Side-chain preferences of a nanobody against a Colletotrichum protein

The surface this nanobody covers is made of two helical stretches, where aspartates and a glutamate sit among leucine, isoleucine, histidine and threonine side chains. The target is the large polyvalent protein associated domain-containing protein from the Colletotrichum gloeosporioides species complex. Nothing here is measured: every structure and every effect on binding is a prediction.

Target sequence: MMPYTRLQPRIIYHTAGFHVLNTDGDVKRQSRLAVQDLRHLFPNSSVTVETVWHGDTAHTVIDIQGGFIDSDRYATAFEIMKDLFMGYSISTSTTELPILVE

Starting nanobody (VHH, 123 residues): QVQLQESGGGLVQPGGSLRLSCAASGFTFKYYAMSWVRQAPGEGREWVSDISGIDSSTFYADSVKGRFTIARDNVKNTLYLLMDSLKSDDTAVYYCARMRLAMPGSVSGATHWGQGTQVTVSS

Co-folded model of the target and the binder:
């Protein structure tokens, strides 16, 4: 019987998106601050902000694409978003690529 | 929730030394810039020193450069200020502050503050 080492995946994201329900005028100012902080946290990623419309309702979407987005950095990104958008609904999206750690 | 608690203040003679500590919790300490800011009686707040989260780069106000050392322990989630060659002008309440990642070196960049610890330098 061959010995078998259990492989444990490490969560790595290709992208992370933060969706803020755009219900007042402060979202644009807070988004500029968020983008500054996220670019320092993810210097090798593309960090963008755009407005996405669903009917008459606007959402602000901040996307982080490319580079290395590990779980610690992602958790910090969420902390930044929660602090800057206190009182708003925030939802998230990610594209995950597990990697093997041995 | 973010918590910052300073300690290590006290009464010291001119030329003396003190080490201030700030215990941090409720956030991912290692990625945030951290600062010491002081306020003397009847004065506004004065920025003293920063340490960056990502590369641990340090920055000092001209008034303390060469005498004070900022350091951090990312395992213990603790910020330090080592104060040497203390002068009467250093008498103040010293505050620990968590900064935005993008704006170190400015009191306007602080997101959260501790309660402060008193340092008194007198002969």
């Amino acid at each position: 019987m061959m010995p078998y080492t259990r492989l444990q995946p490490r969560i790595i994201y290709h992208t992370a998106g933060f969706h803020v329900l755009n219900t007042d005028g402060d979202v644009k100012r807070q988004s500029r601050l968020a983008v500054q902080d996220l670019r320092h946290l993810f210097p090798n990623s593309s960090v963008t902000v755009e407005t996405v419309w669903h009917g008459d309702t606007a959402h602000t979407v901040i996307d982080i694409q490319g580079g290395f987005i590990d779980s610690d950095r992602y958790a910090t990104a969420f902390e930044i978003m929660k602090d800057l958008f206190m009182g708003y609904s925030i939802s998230t999206s990610t594209t995950e690529l597990p990697i093997l750690v041995e | 929730q973010v918590q910052l608690q300073e300690s290590g203040g006290g009464l010291v003679q001119p030329g003396g030394s003190l080490r201030l500590s700030c215990a941090a919790s409720g956030f991912t300490f290692k990625y945030y810039a951290m600062s010491w800011v002081r306020q003397a009686p009847g004065e506004g707040r004065e920025w003293v020193s920063d340490i960056s989260g990502i590369d641990s780069s340090t920055f000092y106000a001209d008034s303390v450069k060469g005498r004070f050392t900022i350091a951090r322990d990312n395992v213990k989630n603790t910020l330090y200020l080592l104060m040497d060659s203390l002068k009467s002008d250093d008498t103040a309440v010293y505050y620990c502050a968590r900064m935005r990642l993008a704006m170190p070196g400015s009191v306007s960049g602080a997101t959260h503050w501790g309660q402060g610890t008193q340092v008194t330098v007198s002969s």

Numbering runs sequentially along each chain and follows no antibody scheme. The nanobody's CDR1 loop lies mainly against the target stretch from D72 to D83, and CDR3 mainly against the stretch from L33 to L41. Each design is compared with the parent sequence, meaning the best one up to that point.

Let's talk about R100W. In CDR3, R100 forms a salt bridge with target D37, hydrogen bonds to target Q36 and the L33 backbone, and rests against L33 and D37. The change is predicted to hurt binding and is dropped. The variant can't be placed reliably on the target, but a neutral indole would presumably give up the charge pairing.

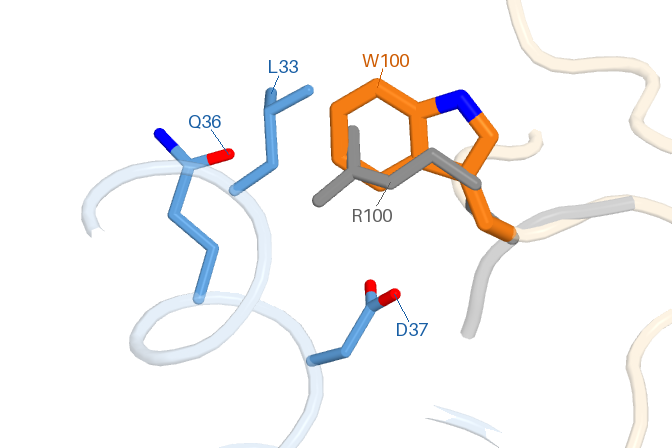
R100W is laid onto the parent's pose, with the old side chain in gray, the new one in orange and target L33, Q36 and D37 in blue. Here and below, any dashes link polar atoms that lie close in one sampled model; a bond that most other predictions lack is treated as absent in the text.

Y32A removes a CDR1 ring that lies on target T76 and hydrogen bonds to E79. The modelled interaction keeps about the strength of the parent sequence, which stays in place. A32 makes no lasting contact and binder A102 leaves target H40, while binder R98 gains a salt bridge with target E79. That new pairing may offset the loss of the tyrosine.

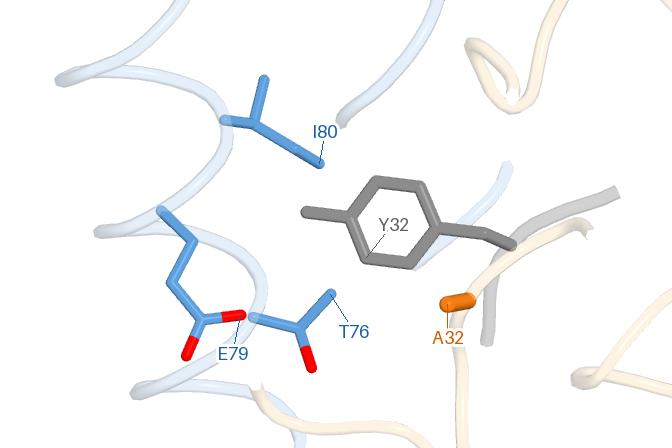
Y32A is shown with target T76, E79 and I80.

F27K puts a positive charge in CDR1, where the phenylalanine only grazes target E79. What it does to predicted binding is essentially nothing, and F27 stays. There is no dependable pose to show whether the lysine reaches the glutamate.

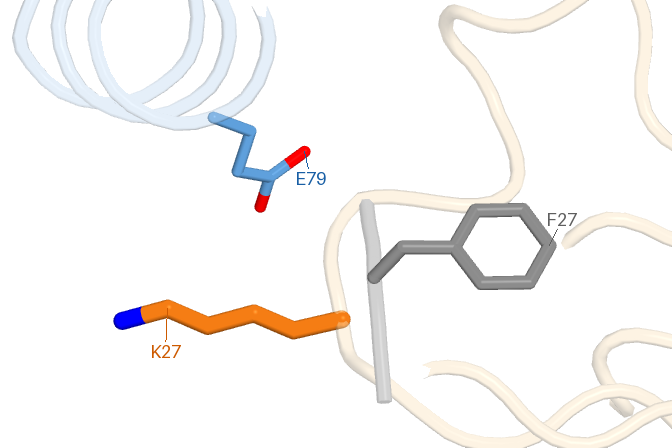
F27K is laid onto the parent's pose near target E79.

Let's talk about R100N, which puts a short amide in place of the arginine that engages target L33, Q36 and D37. It is expected to hurt binding, so the arginine stays. The pose is uncertain. Asparagine can donate hydrogen bonds, but it probably lacks the reach and charge this site calls for.

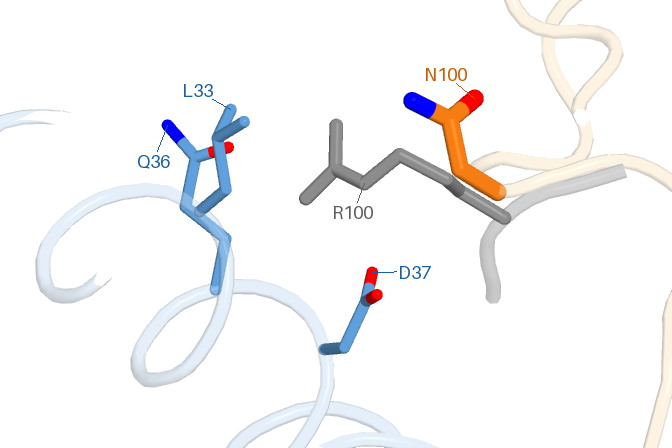
R100N is laid onto the parent's pose beside target L33, Q36 and D37.

Y32W enlarges the CDR1 ring that touches target T76 and hydrogen bonds to E79. The computed interaction gains strength, and this design becomes the parent sequence. W32 lies across target T76, E79 and I80. Binder R98 adds a salt bridge to target E79, and binder L101 meets target H40. In exchange, binder T28 loses its hydrogen bond to E79, K30 its salt bridge to target D72, and A102 its packing against target Q36. The broader indole, reaching the nonpolar I80, plausibly outweighs those losses.

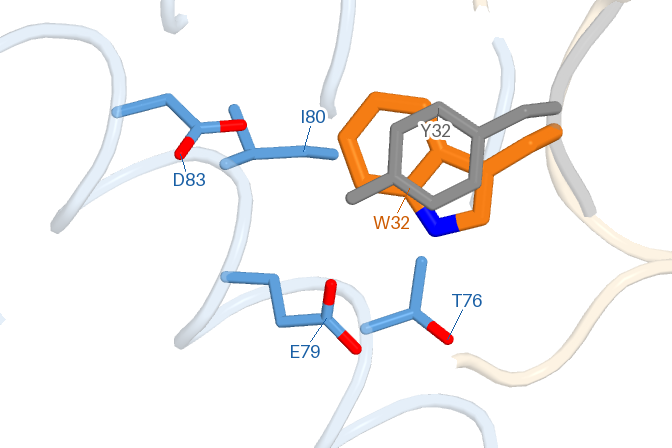
Y32W is shown with target T76, E79, I80 and D83.

K30S shortens a CDR1 lysine that has no persistent target contact in this parent sequence. What it does to predicted binding is reduce it, so K30 is kept. Serine has no persistent contact either, and the contacts don't explain the result. A looser attraction between lysine and the acidic surface is one possibility.

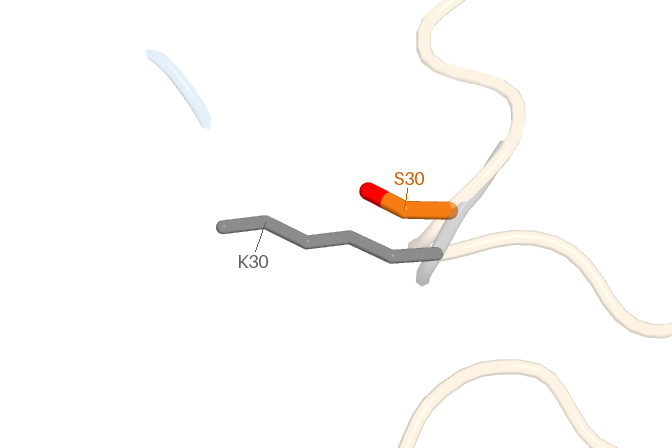
K30S is shown with no target residue close enough to draw.

Let's talk about W32E, which swaps the indole on target T76, E79 and I80 for a carboxylate. It is predicted to hurt binding badly and is set aside. No trustworthy pose emerges. The likely trouble is that glutamate offers much less packing surface and brings negative charge close to target E79 and D83.

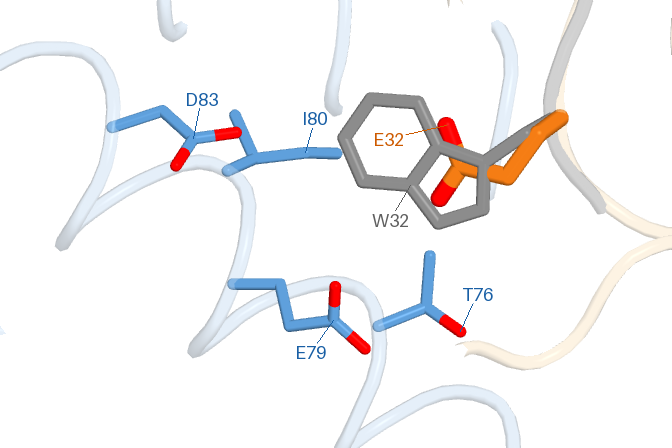
W32E is laid onto the parent's pose beside target T76, E79, I80 and D83.

R100I places a branched hydrocarbon where arginine bonds to target D37, Q36 and the L33 backbone. The modelled interaction loses a great deal of strength against the parent sequence, which is retained. The new contacts can't be assigned with confidence, but isoleucine's side chain can make none of those polar bonds, and nonpolar bulk seems a poor substitute.

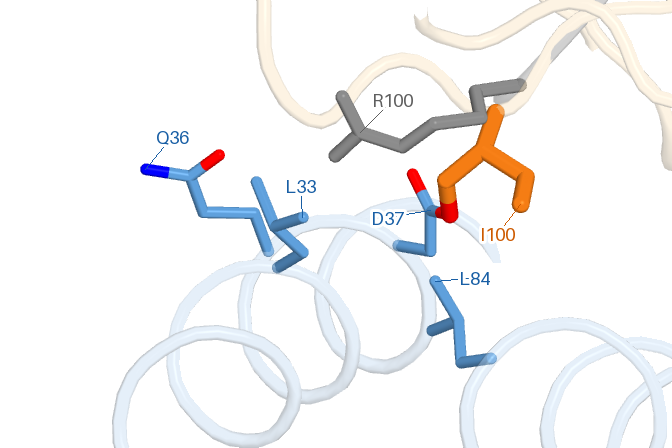
R100I is shown with target L33, Q36, D37 and L84.

F27K now goes into the W32 background, where F27 still only brushes target E79. What it does to expected binding here is reduce it, and the phenylalanine stays. Without a reliable pose, the cause remains open. The same change is about neutral in the starting nanobody, so a result in one background needn't carry over to another.

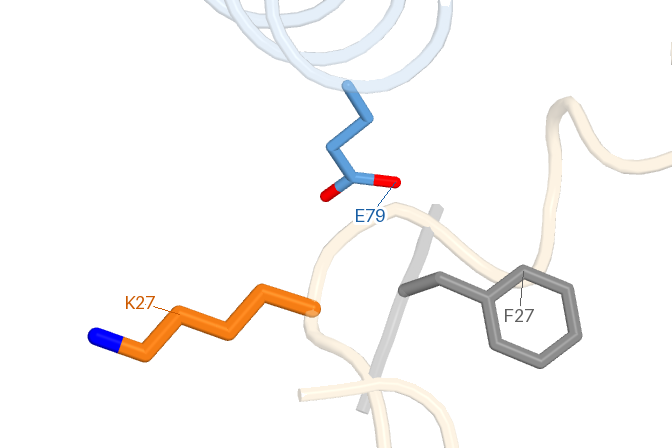
F27K is shown with target E79.

Let's talk about Y31N. This CDR1 tyrosine leans on target L41, D72, R73 and T76. The change is predicted to help binding, and the parent sequence becomes Y31N+Y32W. N31 hydrogen bonds to the target's D72 backbone and to T76, against which it also packs. Binder T28 now bonds to target E79 through both side chain and backbone, and binder K30 settles against D72, while binder R98 lets go of E79 and L101 leaves target I80. A small amide may let the loop seat better on the helix, trading broad contact for directional bonds.

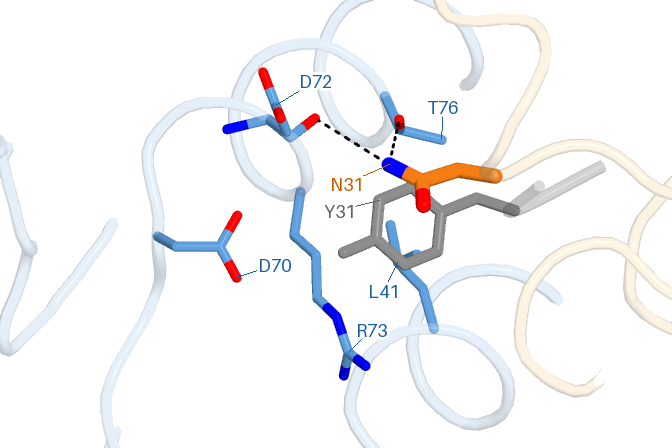
Y31N is shown with target L41, D70, D72, R73 and T76.

A33L enlarges a binder CDR1 residue that has no consistent contact with the target. The computed interaction gains strength, making Y31N+Y32W+A33L the parent sequence. The new leucine doesn't engage the target either, but binder T28 adds a hydrogen bond to target T76 and packs against E79. The effect therefore looks indirect, perhaps through packing within the nanobody that adjusts or steadies CDR1.

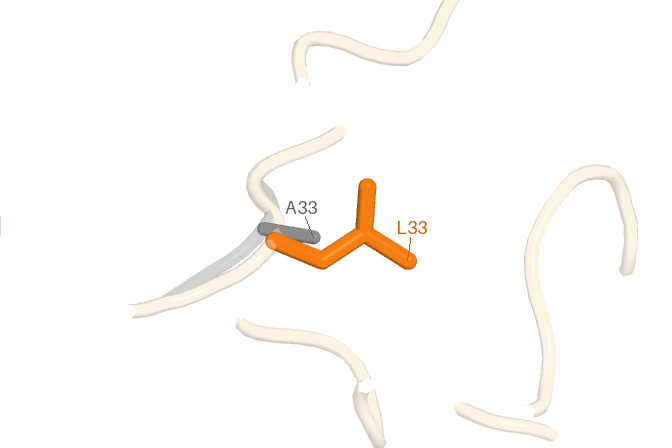
A33L is shown with no target residue close enough to draw.

A102L adds bulk in CDR3, where alanine sits against target Q36 and D37 and bonds to D37 through its backbone. What it does to predicted binding is reduce it sharply, so A102 stays. Leucine touches target Q36 and H40, but the D37 contacts are gone. Binder R100 loses its bond to Q36, and binder T28 loses its T76 bond and E79 packing. The larger side chain probably props the loop away from D37.

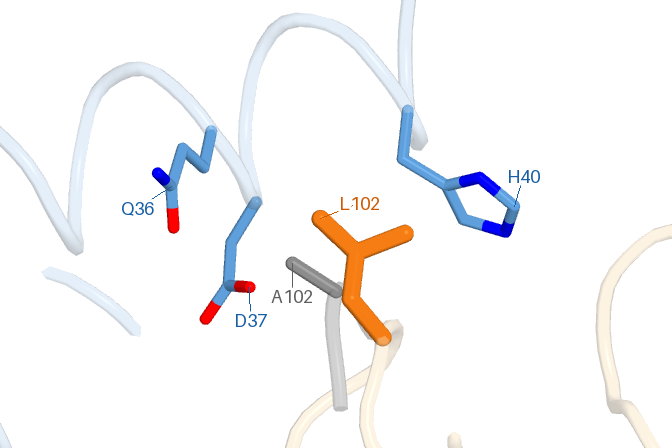
A102L is shown with target Q36, D37 and H40.

Let's talk about W32F. In the current parent sequence, W32 covers target T76, E79 and I80 and also hydrogen bonds to E79. The change is expected to hurt binding severely and isn't kept. Phenylalanine touches the same residues but has no side-chain donor for E79, and binder T28 again loses its T76 bond and E79 packing. A smaller, purely nonpolar ring appears to do only part of the indole's job.

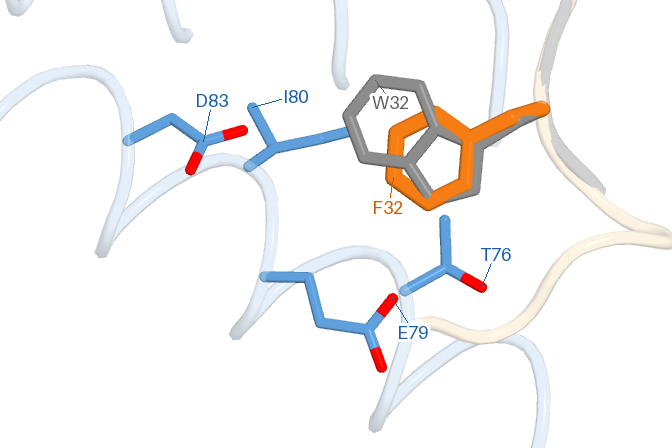
W32F is shown with target T76, E79, I80 and D83.

R98Y replaces the CDR3 arginine that forms a salt bridge with target D83. The modelled interaction is far weaker than that of the parent sequence, so R98 remains. Where the variant sits is unclear, but a neutral tyrosine can't reproduce the charge pair, and that is the simplest interpretation.

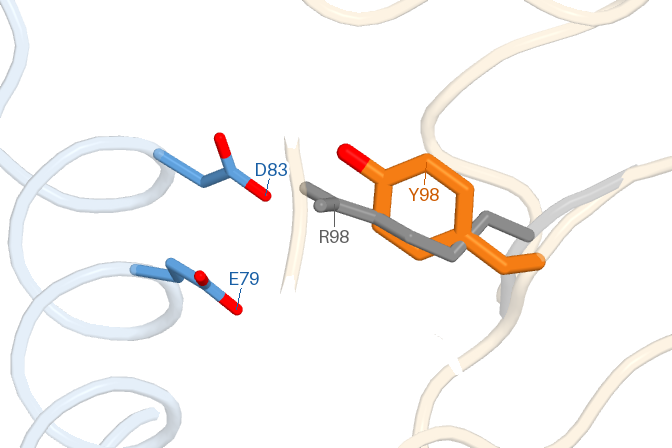
R98Y is laid onto the parent's pose near target E79 and D83.

L101F puts a ring in place of the CDR3 leucine that nestles against target D37, H40 and L41, with a backbone hydrogen bond to D37. What it does to computed binding is reduce it, and leucine is retained. F101 keeps all those contacts and also reaches target T76 and I80, so the contacts alone don't account for the loss. The rigid ring may crowd the space between the helical stretches.

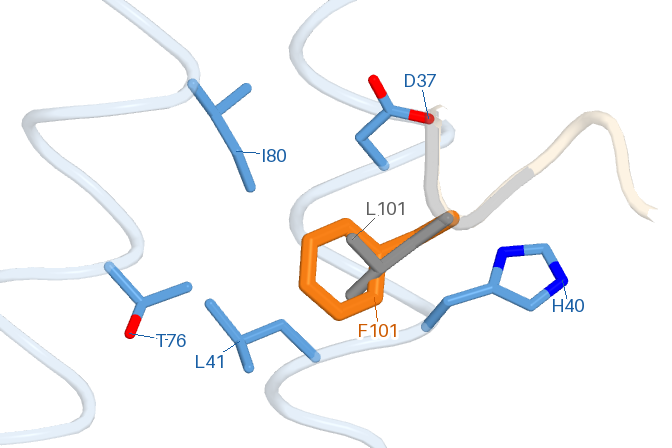
L101F is shown with target D37, H40, L41, T76 and I80.

Let's talk about W32Y, which returns the starting tyrosine to the spot where tryptophan spans target T76, E79 and I80 and bonds to E79. It is predicted to hurt binding a great deal, and W32 stays. Tyrosine keeps the T76 and E79 contacts, hydrogen bond included, but misses I80, and binder T28 gives up its T76 bond and E79 packing. Taken with W32F, this suggests that the site rewards reach and a donor together.

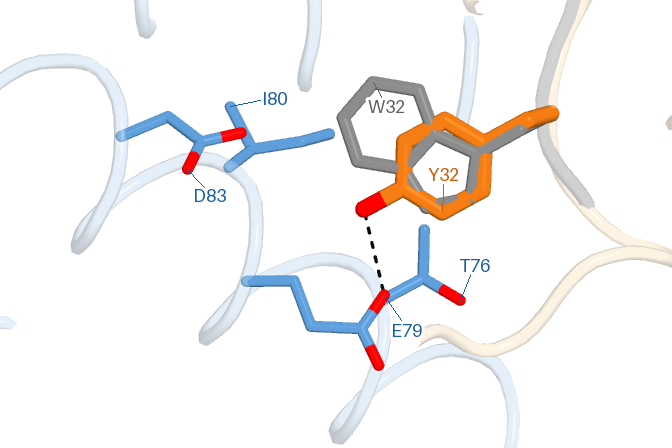
W32Y is shown with target T76, E79, I80 and D83.

K30S now goes into a parent sequence where the lysine lies against target D72 and forms a salt bridge with it. The predicted interaction loses much of its strength, and the change is dropped. Serine holds no regular contact. Binder T28 loses its bond to target T76 and its packing on E79, and binder L101 loses its backbone bond to target D37. The lysine may be tethering CDR1 here, which would fit a larger penalty than in the earlier background.

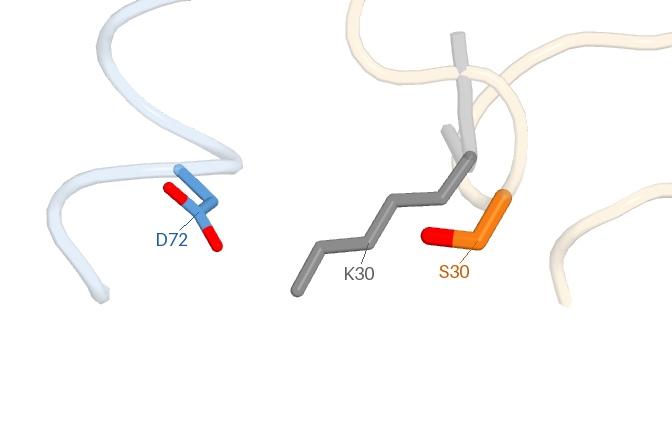
K30S is shown with target D72.

W32M substitutes a flexible nonpolar chain for the indole that covers target T76, E79 and I80. What it does to modelled binding is reduce it steeply, so the parent sequence stands. Methionine touches only T76. Binder L101 picks up I80, but binder T28 loses its T76 bond and E79 packing. Hydrophobic character alone apparently can't replace a broad, flat ring carrying a donor.

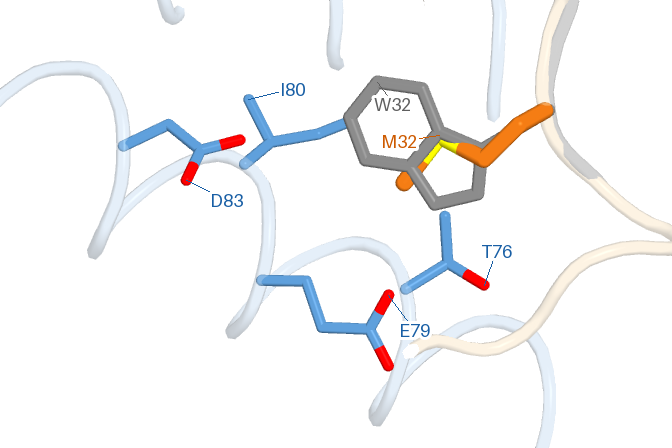
W32M is shown with target T76, E79, I80 and D83.

Let's talk about R100G, which removes the whole side chain that holds target L33, Q36 and D37. It is predicted to hurt binding heavily and is discarded. The variant has no well-defined pose. As with the other replacements here, the loss of arginine's charge and hydrogen bonds is the likely cause, and glycine may also loosen CDR3.

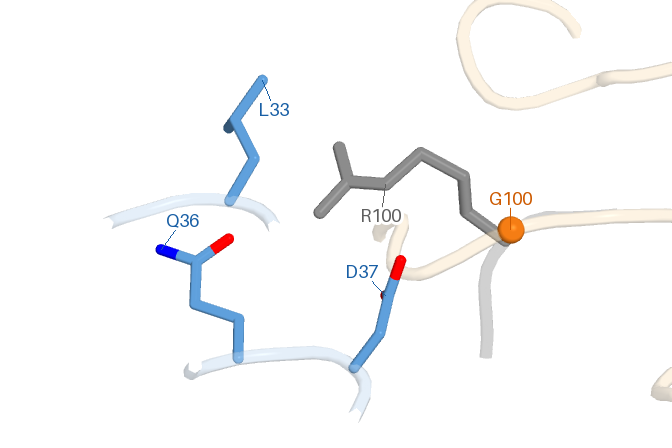
R100G is laid onto the parent's pose beside target L33, Q36 and D37.

The best design overall is Y31N+Y32W+A33L. Its predicted binding is far better than that of the starting nanobody, and confidence in the modelled interface is moderate.

Final sequence: QVQLQESGGGLVQPGGSLRLSCAASGFTFKNWLMSWVRQAPGEGREWVSDISGIDSSTFYADSVKGRFTIARDNVKNTLYLLMDSLKSDDTAVYYCARMRLAMPGSVSGATHWGQGTQVTVSS

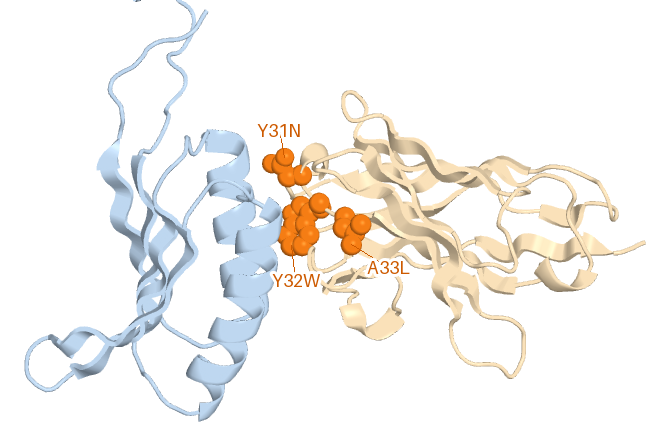
The final complex is shown with the target in pale blue, the binder in pale orange and the side chains that differ from the start as orange spheres.

So what does this target want from a binder? The predictions favor positive side chains facing its aspartates: binder R100 for target D37, R98 for D83 and K30 for D72. R100 also bonds to target Q36 and the target's L33 backbone, and tryptophan, asparagine, isoleucine and glycine all fall short there. Next to it, the predictions favor leucine at binder position 101 and a small alanine at 102, with both backbones bonding to target D37.

In CDR1, they favor tryptophan at 32, covering target T76, E79 and I80 while bonding to E79, and asparagine at 31 for hydrogen bonds to target T76 and the D72 backbone. Leucine at binder position 33 seems to help indirectly. Binder T28 bonds to target T76 and E79, though no design tests it directly.

The changes to avoid, on these predictions, are removing any of those positive charges, putting an acidic or smaller residue in place of W32, and adding bulk at binder positions 101 or 102. Extra positive charge is not automatically useful, as F27K shows, and neither is touching more target residues, as L101F shows.